# Design review of a minibinder against a SigE family sigma factor

The target was a SigE family RNA polymerase sigma factor from Nocardioidaceae: MEFSEYVAARRTQLVRSAVLLGCPTADAEDLVQSTLTKALRSWSRVSRARQPDAYVYRILTNTLRDTRSRRWTDEVPTEVLPPTAAADDADVTTGLAVRRALAAMSREHREVLVLRFYADLSEAETAAALGIPAGTAKSRTARALAALAADDDIRSTRC

The starting design was an 88-residue minibinder: PERKVKLYIQLEDGSWEEINGTMDVSELFDPVVTVTDEDGKEHELRVIPPYSQDPELGLYIYEAYDIESGAPAVVFLKAESPEDLYNQ

Folding the sequences together gives this model.
């Protein structure tokens, strides 16, 4: 696949994935542009790989983490920003709850969910993208899914 | 209209079975939703509110349990755009 064809097929997904991974919406296009620029420099290797998406998403997640290390040190790292009353109501009623749910998870759980389910990476591709062993990707995915699913006792009392 | 979903049902050993299927958009906010897998088997799921959605990004996450087995379940529905969810 030519690089231009890859960009046309993946740019929107990459931008949306970046937002779900915690990149501010205003920064997501620039982050993806930086990611794609880095991917271009290695495109002959990436395009011949069995799983080129894993390489591109590895660049994306590394670039996001690097940016967070340098630009996000003043932010509350483990808390969704306190909503204003109007913003909180809009988020709950208009369906921004996915971003809040993912932001409330550990980074490790958010990464596996976004890559596996939004970006459609396999377990092996996810492991390669995150630079972790395949068994770690599998167990982390299972824990992330468990964090989304309610316990039987709690669910029965809330129905 | 039907849309593609990924259904995950937790097995007894704590692992998750991944099931590719479809779901009718008319059930999007129902308390019980049905995912039909690639073999034609219907999986009835009790949705546990609140569910997570982002229409702008086209992502819906249903926290649920499988009615037949009682096992924890999660459904991911992704659309390319909000219009794709409701148009054929």
């Amino acid at each position: 696949m030519e690089f231009s064809e890859y960009v046309a097929a993946r740019r929107t997904q990459l931008v949306r994935s970046a937002v779900l991974l915690g990149c501010p919406t205003a920064d997501a296009e620039d982050l993806v542009q930086s990611t794609l620029t880095k991917a271009l420099r290695s495109w002959s290797r990436v395009s011949r790989a069995r799983q080129p998406d894993a390489y591109v998403y590895r660049i994306l997640t590394n670039t996001l983490r690097d940016t967070r290390s340098r630009r996000w040190t003043d932010e509350v790292p483990t808390e969704v920003l306190p909503p204003t009353a109007a913003a909180d109501d809009a988020d709950v009623t208009t369906g921004l709850a996915v971003r809040r749910a993912l932001a409330a998870m550990s980074r490790e759980h958010r990464e596996v969910l976004v890559l596996r389910f939004y970006a459609d990476l396999s377990e092996a591709e996810t492991a390669a993208a995150l630079g972790i062993p395949a068994g770690t990707a599998k167990s982390r995915t299972a824990r992330a899914l468990a964090a989304l699913a309610a316990d039987d006792d709690i669910r029965s009392t809330r129905c | 209209p039907e849309r593609k979903v990924k259904l995950y049902i937790q097995l007894e050993d704590g692992s998750w079975e991944e099931i590719n299927g479809t779901m009718d958009v008319s059930e999007l906010f129902d308390p019980v939703v049905t995912v039909t897998d690639e073999d034609g088997k219907e999986h009835e799921l009790r949705v546990i509110p609140p569910y997570s959605q982002d229409p702008e990004l086209g992502l819906y996450i249903y926290e649920a349990y499988d009615i037949e087995s009682g096992a924890p379940a999660v459904v991911f529905l992704k659309a390319e755009s909000p219009e794709d969810l409701y148009n054929q």

The site was largely helical and offered two nonpolar patches. Target F117, A142, L145, A146 and L148 formed one, covered by binder Y8, W16, E63, V74 and F76. Target L20, V98 and Y118 formed the other, met by binder S52, D54, L57 and L59. Salt bridges joined binder E18 to target R116, binder D54 and E56 to target R99, and binder K78 to target D120.

Nothing was measured in the laboratory: all structures and effects on binding were computed. Each variant was made from, and compared with, the best design up to that point, called the baseline.

1. As a variant of the starting design, E63D was predicted to be about an equally effective binder. On the binder's sixth strand, E63 had rested against target L148, whereas the shorter aspartate formed a salt bridge with target R155. Binder P50 also gained contact with target S156, while binder S52 lost target V98. These gains and losses may have cancelled, and the swap was not kept.

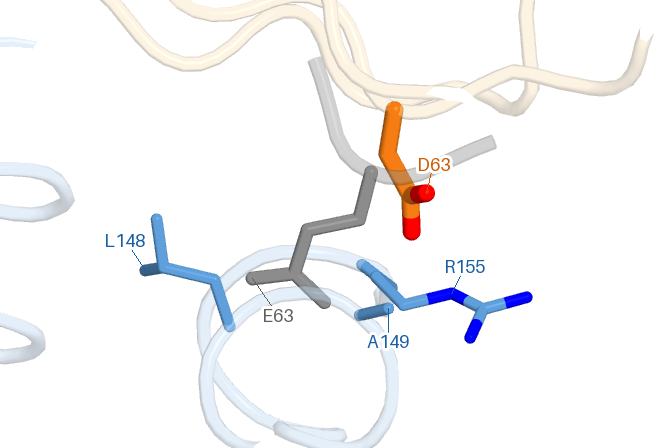
E63D is shown with the old side chain in gray, the new one in orange, and target L148, A149 and R155 in blue. The close-ups each come from a single predicted structure, whose polar contacts are dashed; a bond that most other predictions lack is treated as absent in the text.

2. The A64E variant was expected to show weaker binding than the baseline. A64, also on the sixth strand, had no stable contact with the target, yet with glutamate there the binder could not be placed reliably. Neighboring side chains on a strand point opposite ways, so the larger, charged residue may have disturbed the binder's own packing. Alanine stayed.

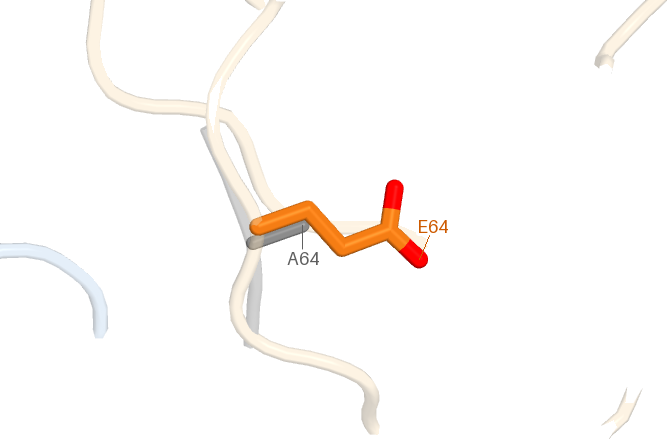
A64E is shown with no target residue near enough to draw.

3. With I48M, the modelled association with the target seemed to hold. Binder I48, in a loop, had only grazed target R158, and methionine found no lasting partner, although binder V74 picked up target A149. Exchanging one nonpolar side chain for another apparently mattered little at this edge of the interface, and the baseline was unchanged.

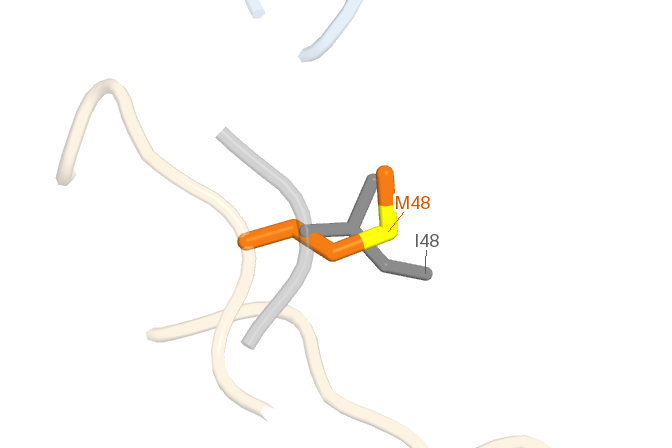
I48M is shown with the old binder laid onto the new pose and no target residue near enough to draw.

4. With W16L, the binder was predicted to grip the target worse. From the second strand, W16 had lain across target A142, L145 and A146 and hydrogen-bonded to the backbone of A142. The leucine variant had no dependable bound arrangement and was dropped. Leucine lacks both the broad ring and its NH donor, and either loss could have contributed.

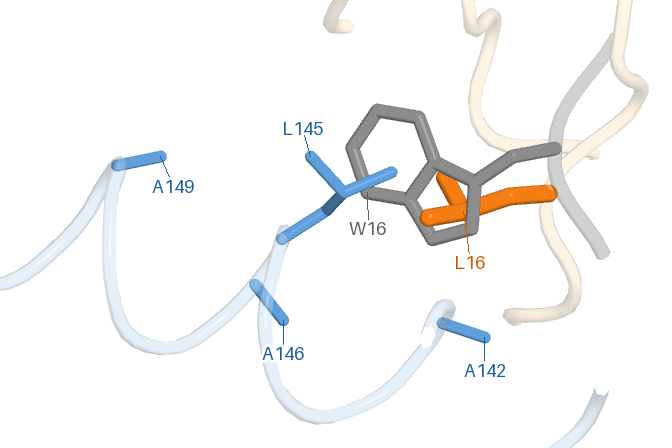
W16L is shown beside target A142, L145, A146 and A149.

5. The predicted verdict on A64Q was a setback. Alanine had made no steady target contact, and glutamine left the binder's position uncertain. Since a neutral residue had now fared poorly too, charge alone was unlikely to explain A64E. Size or polarity within the binder's fold was the more plausible cause, and alanine was again retained.

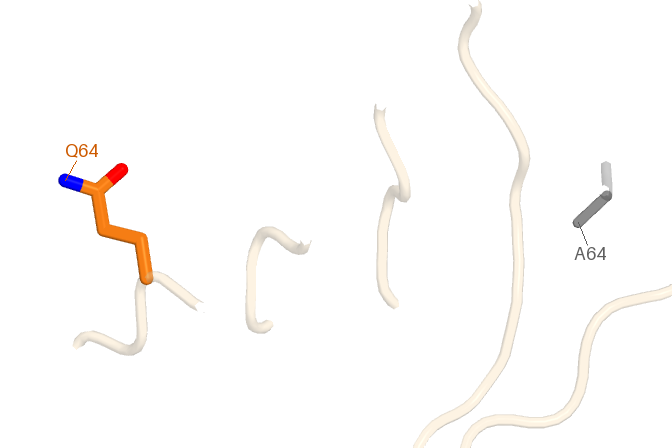
A64Q is shown laid onto the earlier design's pose, with no target residue near enough to draw.

6. The affinity of the variant combining S52A, A64L and A71V was estimated to be lower than that of the baseline. S52, on the fifth strand, had touched target V98, while neither A64 nor the seventh strand's A71 had engaged the target consistently. No reliable complex emerged, and all three swaps were discarded. Crowding at position 64 would fit the earlier results, but its effect could not be separated from the other two.

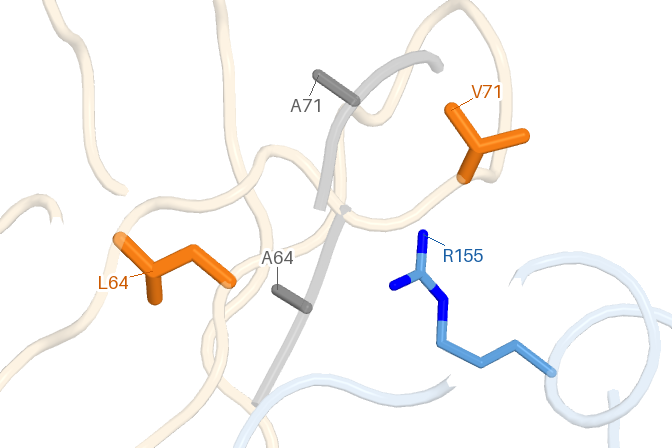
A71V and A64L are shown laid onto the earlier design's pose, with target R155.

7. The variant carrying W16Y, Q53S and E56D was predicted to be a weaker binder. In the baseline, W16 had covered the target helix around A142, Q53 on the fifth strand had skimmed target G95 through V98, and loop residue E56 had paired with target R99. The new contacts could not be assigned with confidence. Each swap made a side chain smaller, so lost reach was a possible cause, though no single swap could be blamed. None was kept.

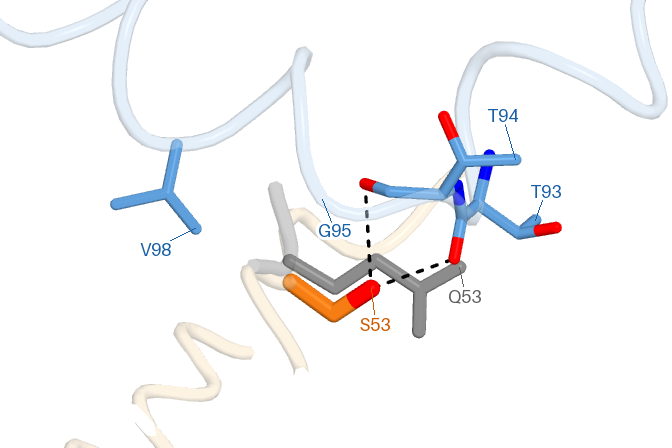
Q53S is shown beside target T93, T94, G95 and V98.

8. The E18Q variant was expected to bind on a par with the baseline. E18, on the second strand, had formed a salt bridge with target R116, which the neutral glutamine only brushed. That pairing apparently added little, perhaps because water competes well for charges at the rim of an interface. Glutamate remained.

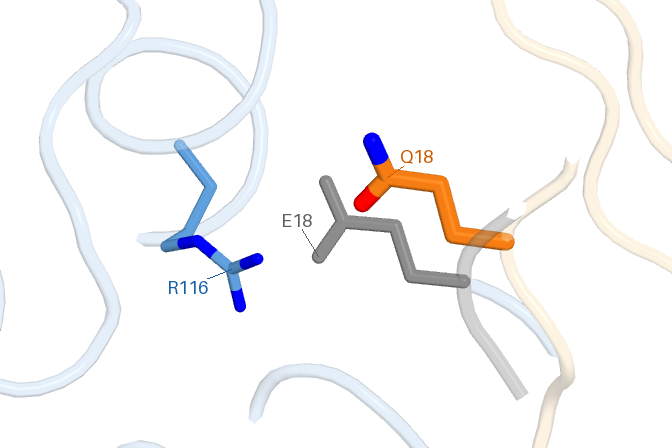
E18Q is shown beside target R116.

9. With I48K, the computed association with the target seemed to improve. Where isoleucine had scarcely reached target R158, lysine hydrogen-bonded to the backbone of target A149, at the end of a helix. Carbonyls at a helix's C-terminal end often lack partners and suit a positively charged donor. Methionine, also long and flexible, had brought no gain, which pointed to lysine's amino group as the useful feature. This variant became the baseline.

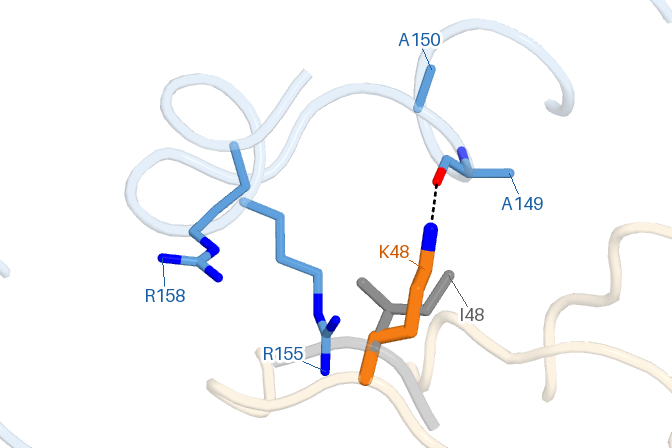
I48K is shown beside target A149, A150, R155 and R158.

10. With W16V, the binder was predicted to grip the target far worse. The swap removed the ring that had spanned target A142, L145 and A146, along with its hydrogen bond donor, and no trustworthy placement remained. Together with W16L, this suggested that a smaller aliphatic side chain could not stand in for tryptophan over these small helix residues. W16 was retained.

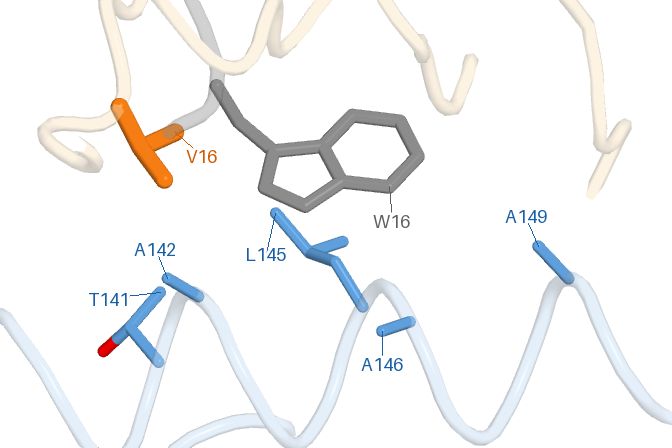
W16V is shown beside target T141, A142, L145, A146 and A149.

11. P49K amounted to a neutral change in predicted binding. Neither proline nor lysine at this loop position held a contact with the target, and the swap was not adopted. The benefit of lysine next door at position 48 therefore probably depended on its placement more than on added positive charge.

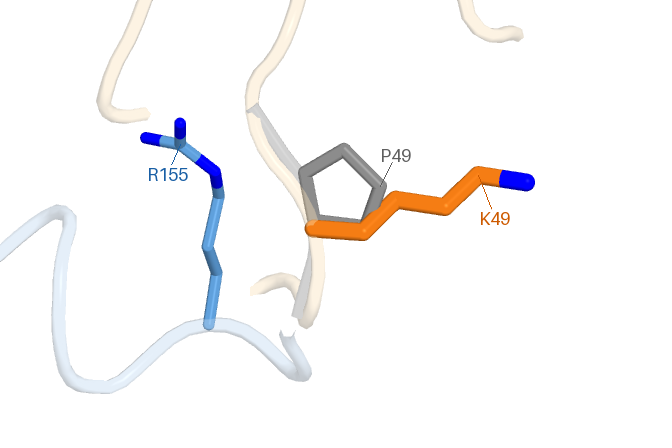
P49K is shown beside target R155.

12. With Y51N, L57F and F76I together, affinity was estimated to be lower than the baseline's. Binder Y51, in a loop, had lightly touched target A97. Binder L57, in another loop, had nestled among target R16, V19, L20 and R99, its backbone hydrogen-bonded to target Y118. F76, on the seventh strand, had pressed against target F117, L145 and L148. The variant gave no convincing complex and was set aside. It may have spoiled the fit at either nonpolar patch, but the swaps were not tested separately.

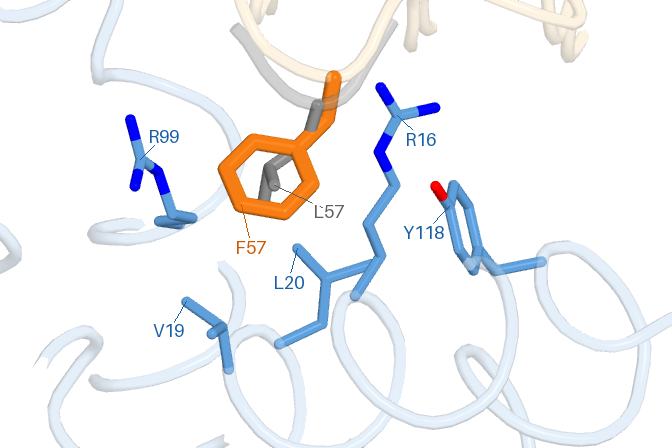
L57F is shown beside target R16, V19, L20, R99 and Y118.

13. As a variant of the baseline, S52L was predicted to be a stronger binder. Serine had contacted only target V98, whereas leucine extended from the fifth strand across target A97, V98 and A101. These small nonpolar residues lie together on a helix and leave room for a larger partner, so the gain probably came from burying more of their surface. S52L joined I48K in the baseline.

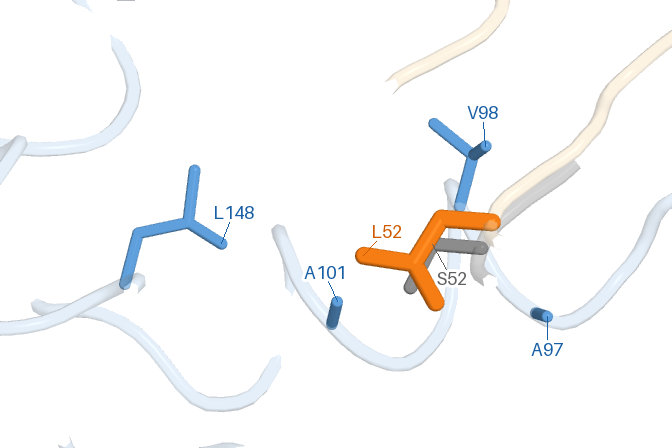
S52L is shown beside target A97, V98, A101 and L148.

14. The E63R variant was expected to show far stronger binding than the baseline. By this stage E63 made only glancing contact with target L148. Arginine lay against that leucine and hydrogen-bonded to the backbone of target A150, while binder V74 gained contact with target A149. Arginine offers a long nonpolar stem and a donor tip, a combination that neither glutamate nor aspartate could supply. The charge reversal may also have suited nearby target D151, D152 and D153, although no salt bridge to them was seen. The swap was carried forward.

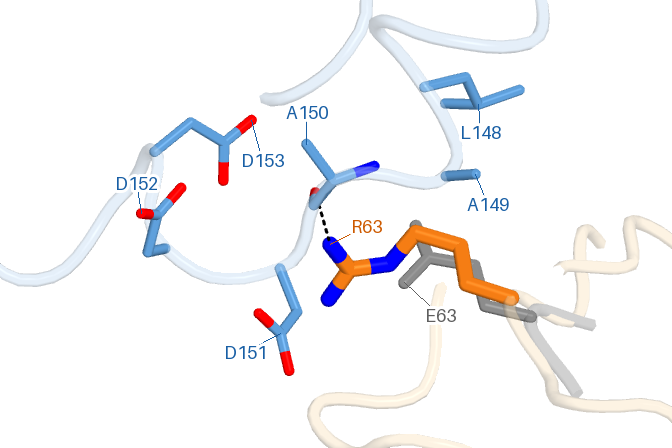
E63R is shown beside target L148, A149, A150, D151, D152 and D153.

15. With Y8P, D30S and T36I, the modelled association seemed to improve. On the first strand, proline touched target F117 and L145, just as tyrosine had, and binder E18 gained contact with target F117. Binder positions 30, in a loop, and 36, on the third strand, had no steady target contact before or after. The contacts did not clearly explain the gain, and no one swap could take the credit. All three entered the baseline.

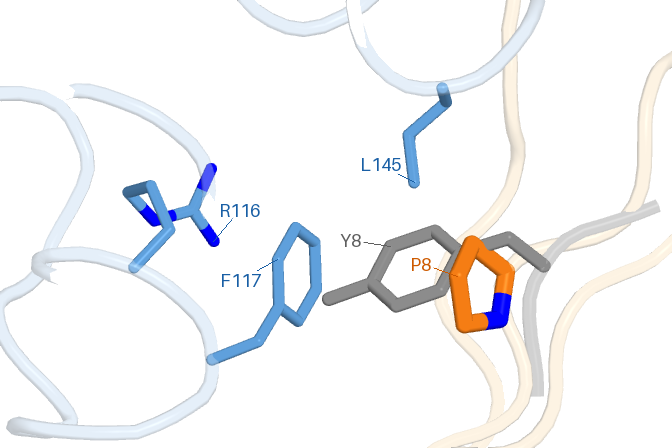
Y8P is shown beside target R116, F117 and L145.

16. With Q53Y, the binder was predicted to grip the target worse. Glutamine had skimmed target G95 through V98, and tyrosine likewise only brushed target G95, A97 and V98. Binder K6 gained a hydrogen bond to the backbone of target R116. The larger ring thus added no firm packing, but the contacts left the decline unexplained. Glutamine stayed.

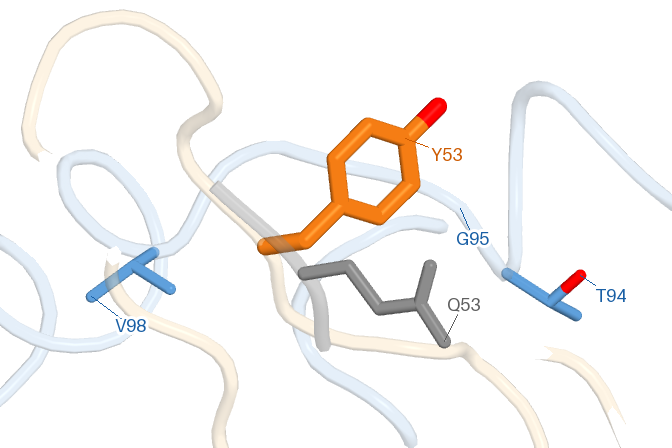
Q53Y is shown beside target T94, G95 and V98.

The best design was variant 15, which carried Y8P, D30S, T36I, I48K, S52L and E63R. It was predicted to bind far better than the starting design, and its interface was modelled with confidence.

Its sequence was: PERKVKLPIQLEDGSWEEINGTMDVSELFSPVVTVIDEDGKEHELRVKPPYLQDPELGLYIYRAYDIESGAPAVVFLKAESPEDLYNQ

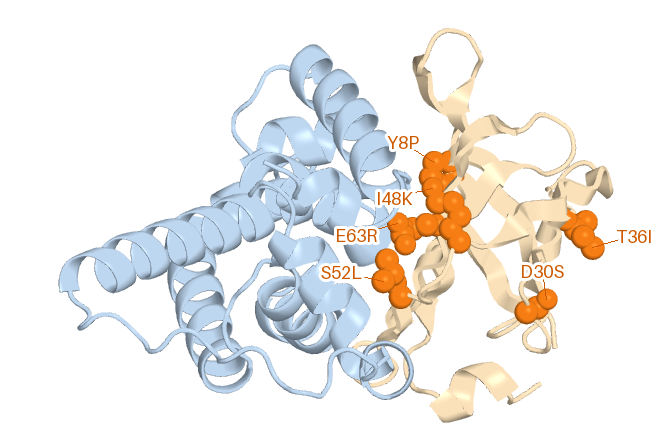
The final complex is shown with the target in pale blue, the binder in pale orange, and the side chains that differ from the start as orange spheres.

Overall, the predictions favored a binder that covered both nonpolar patches and offered hydrogen bond donors to the target's backbone. At the first patch, they favored tryptophan at binder position 16 against target A142, L145 and A146, with binder P8 and F76 covering target F117 and L145. At the second, they favored leucine at position 52 over target A97, V98 and A101, alongside binder L57 and L59 around target L20 and Y118. Long, positively charged donors were preferred where the target helix ended: lysine at binder position 48 for the backbone of target A149 and, with the largest predicted gain, arginine at position 63 for that of target A150.

Salt bridges surrounded these contacts, linking binder D54 and E56 to target R99, binder K6 and K78 to target D120, and binder E18 to target R116. Only the last was tested alone, and it appeared dispensable. The predictions argued against smaller aliphatic residues at binder position 16, larger polar residues in place of A64, and tyrosine at position 53. Changes to binder E56, L57 and F76 fared poorly only in combination with other swaps, so the case for preserving those residues rested mainly on their modelled contacts.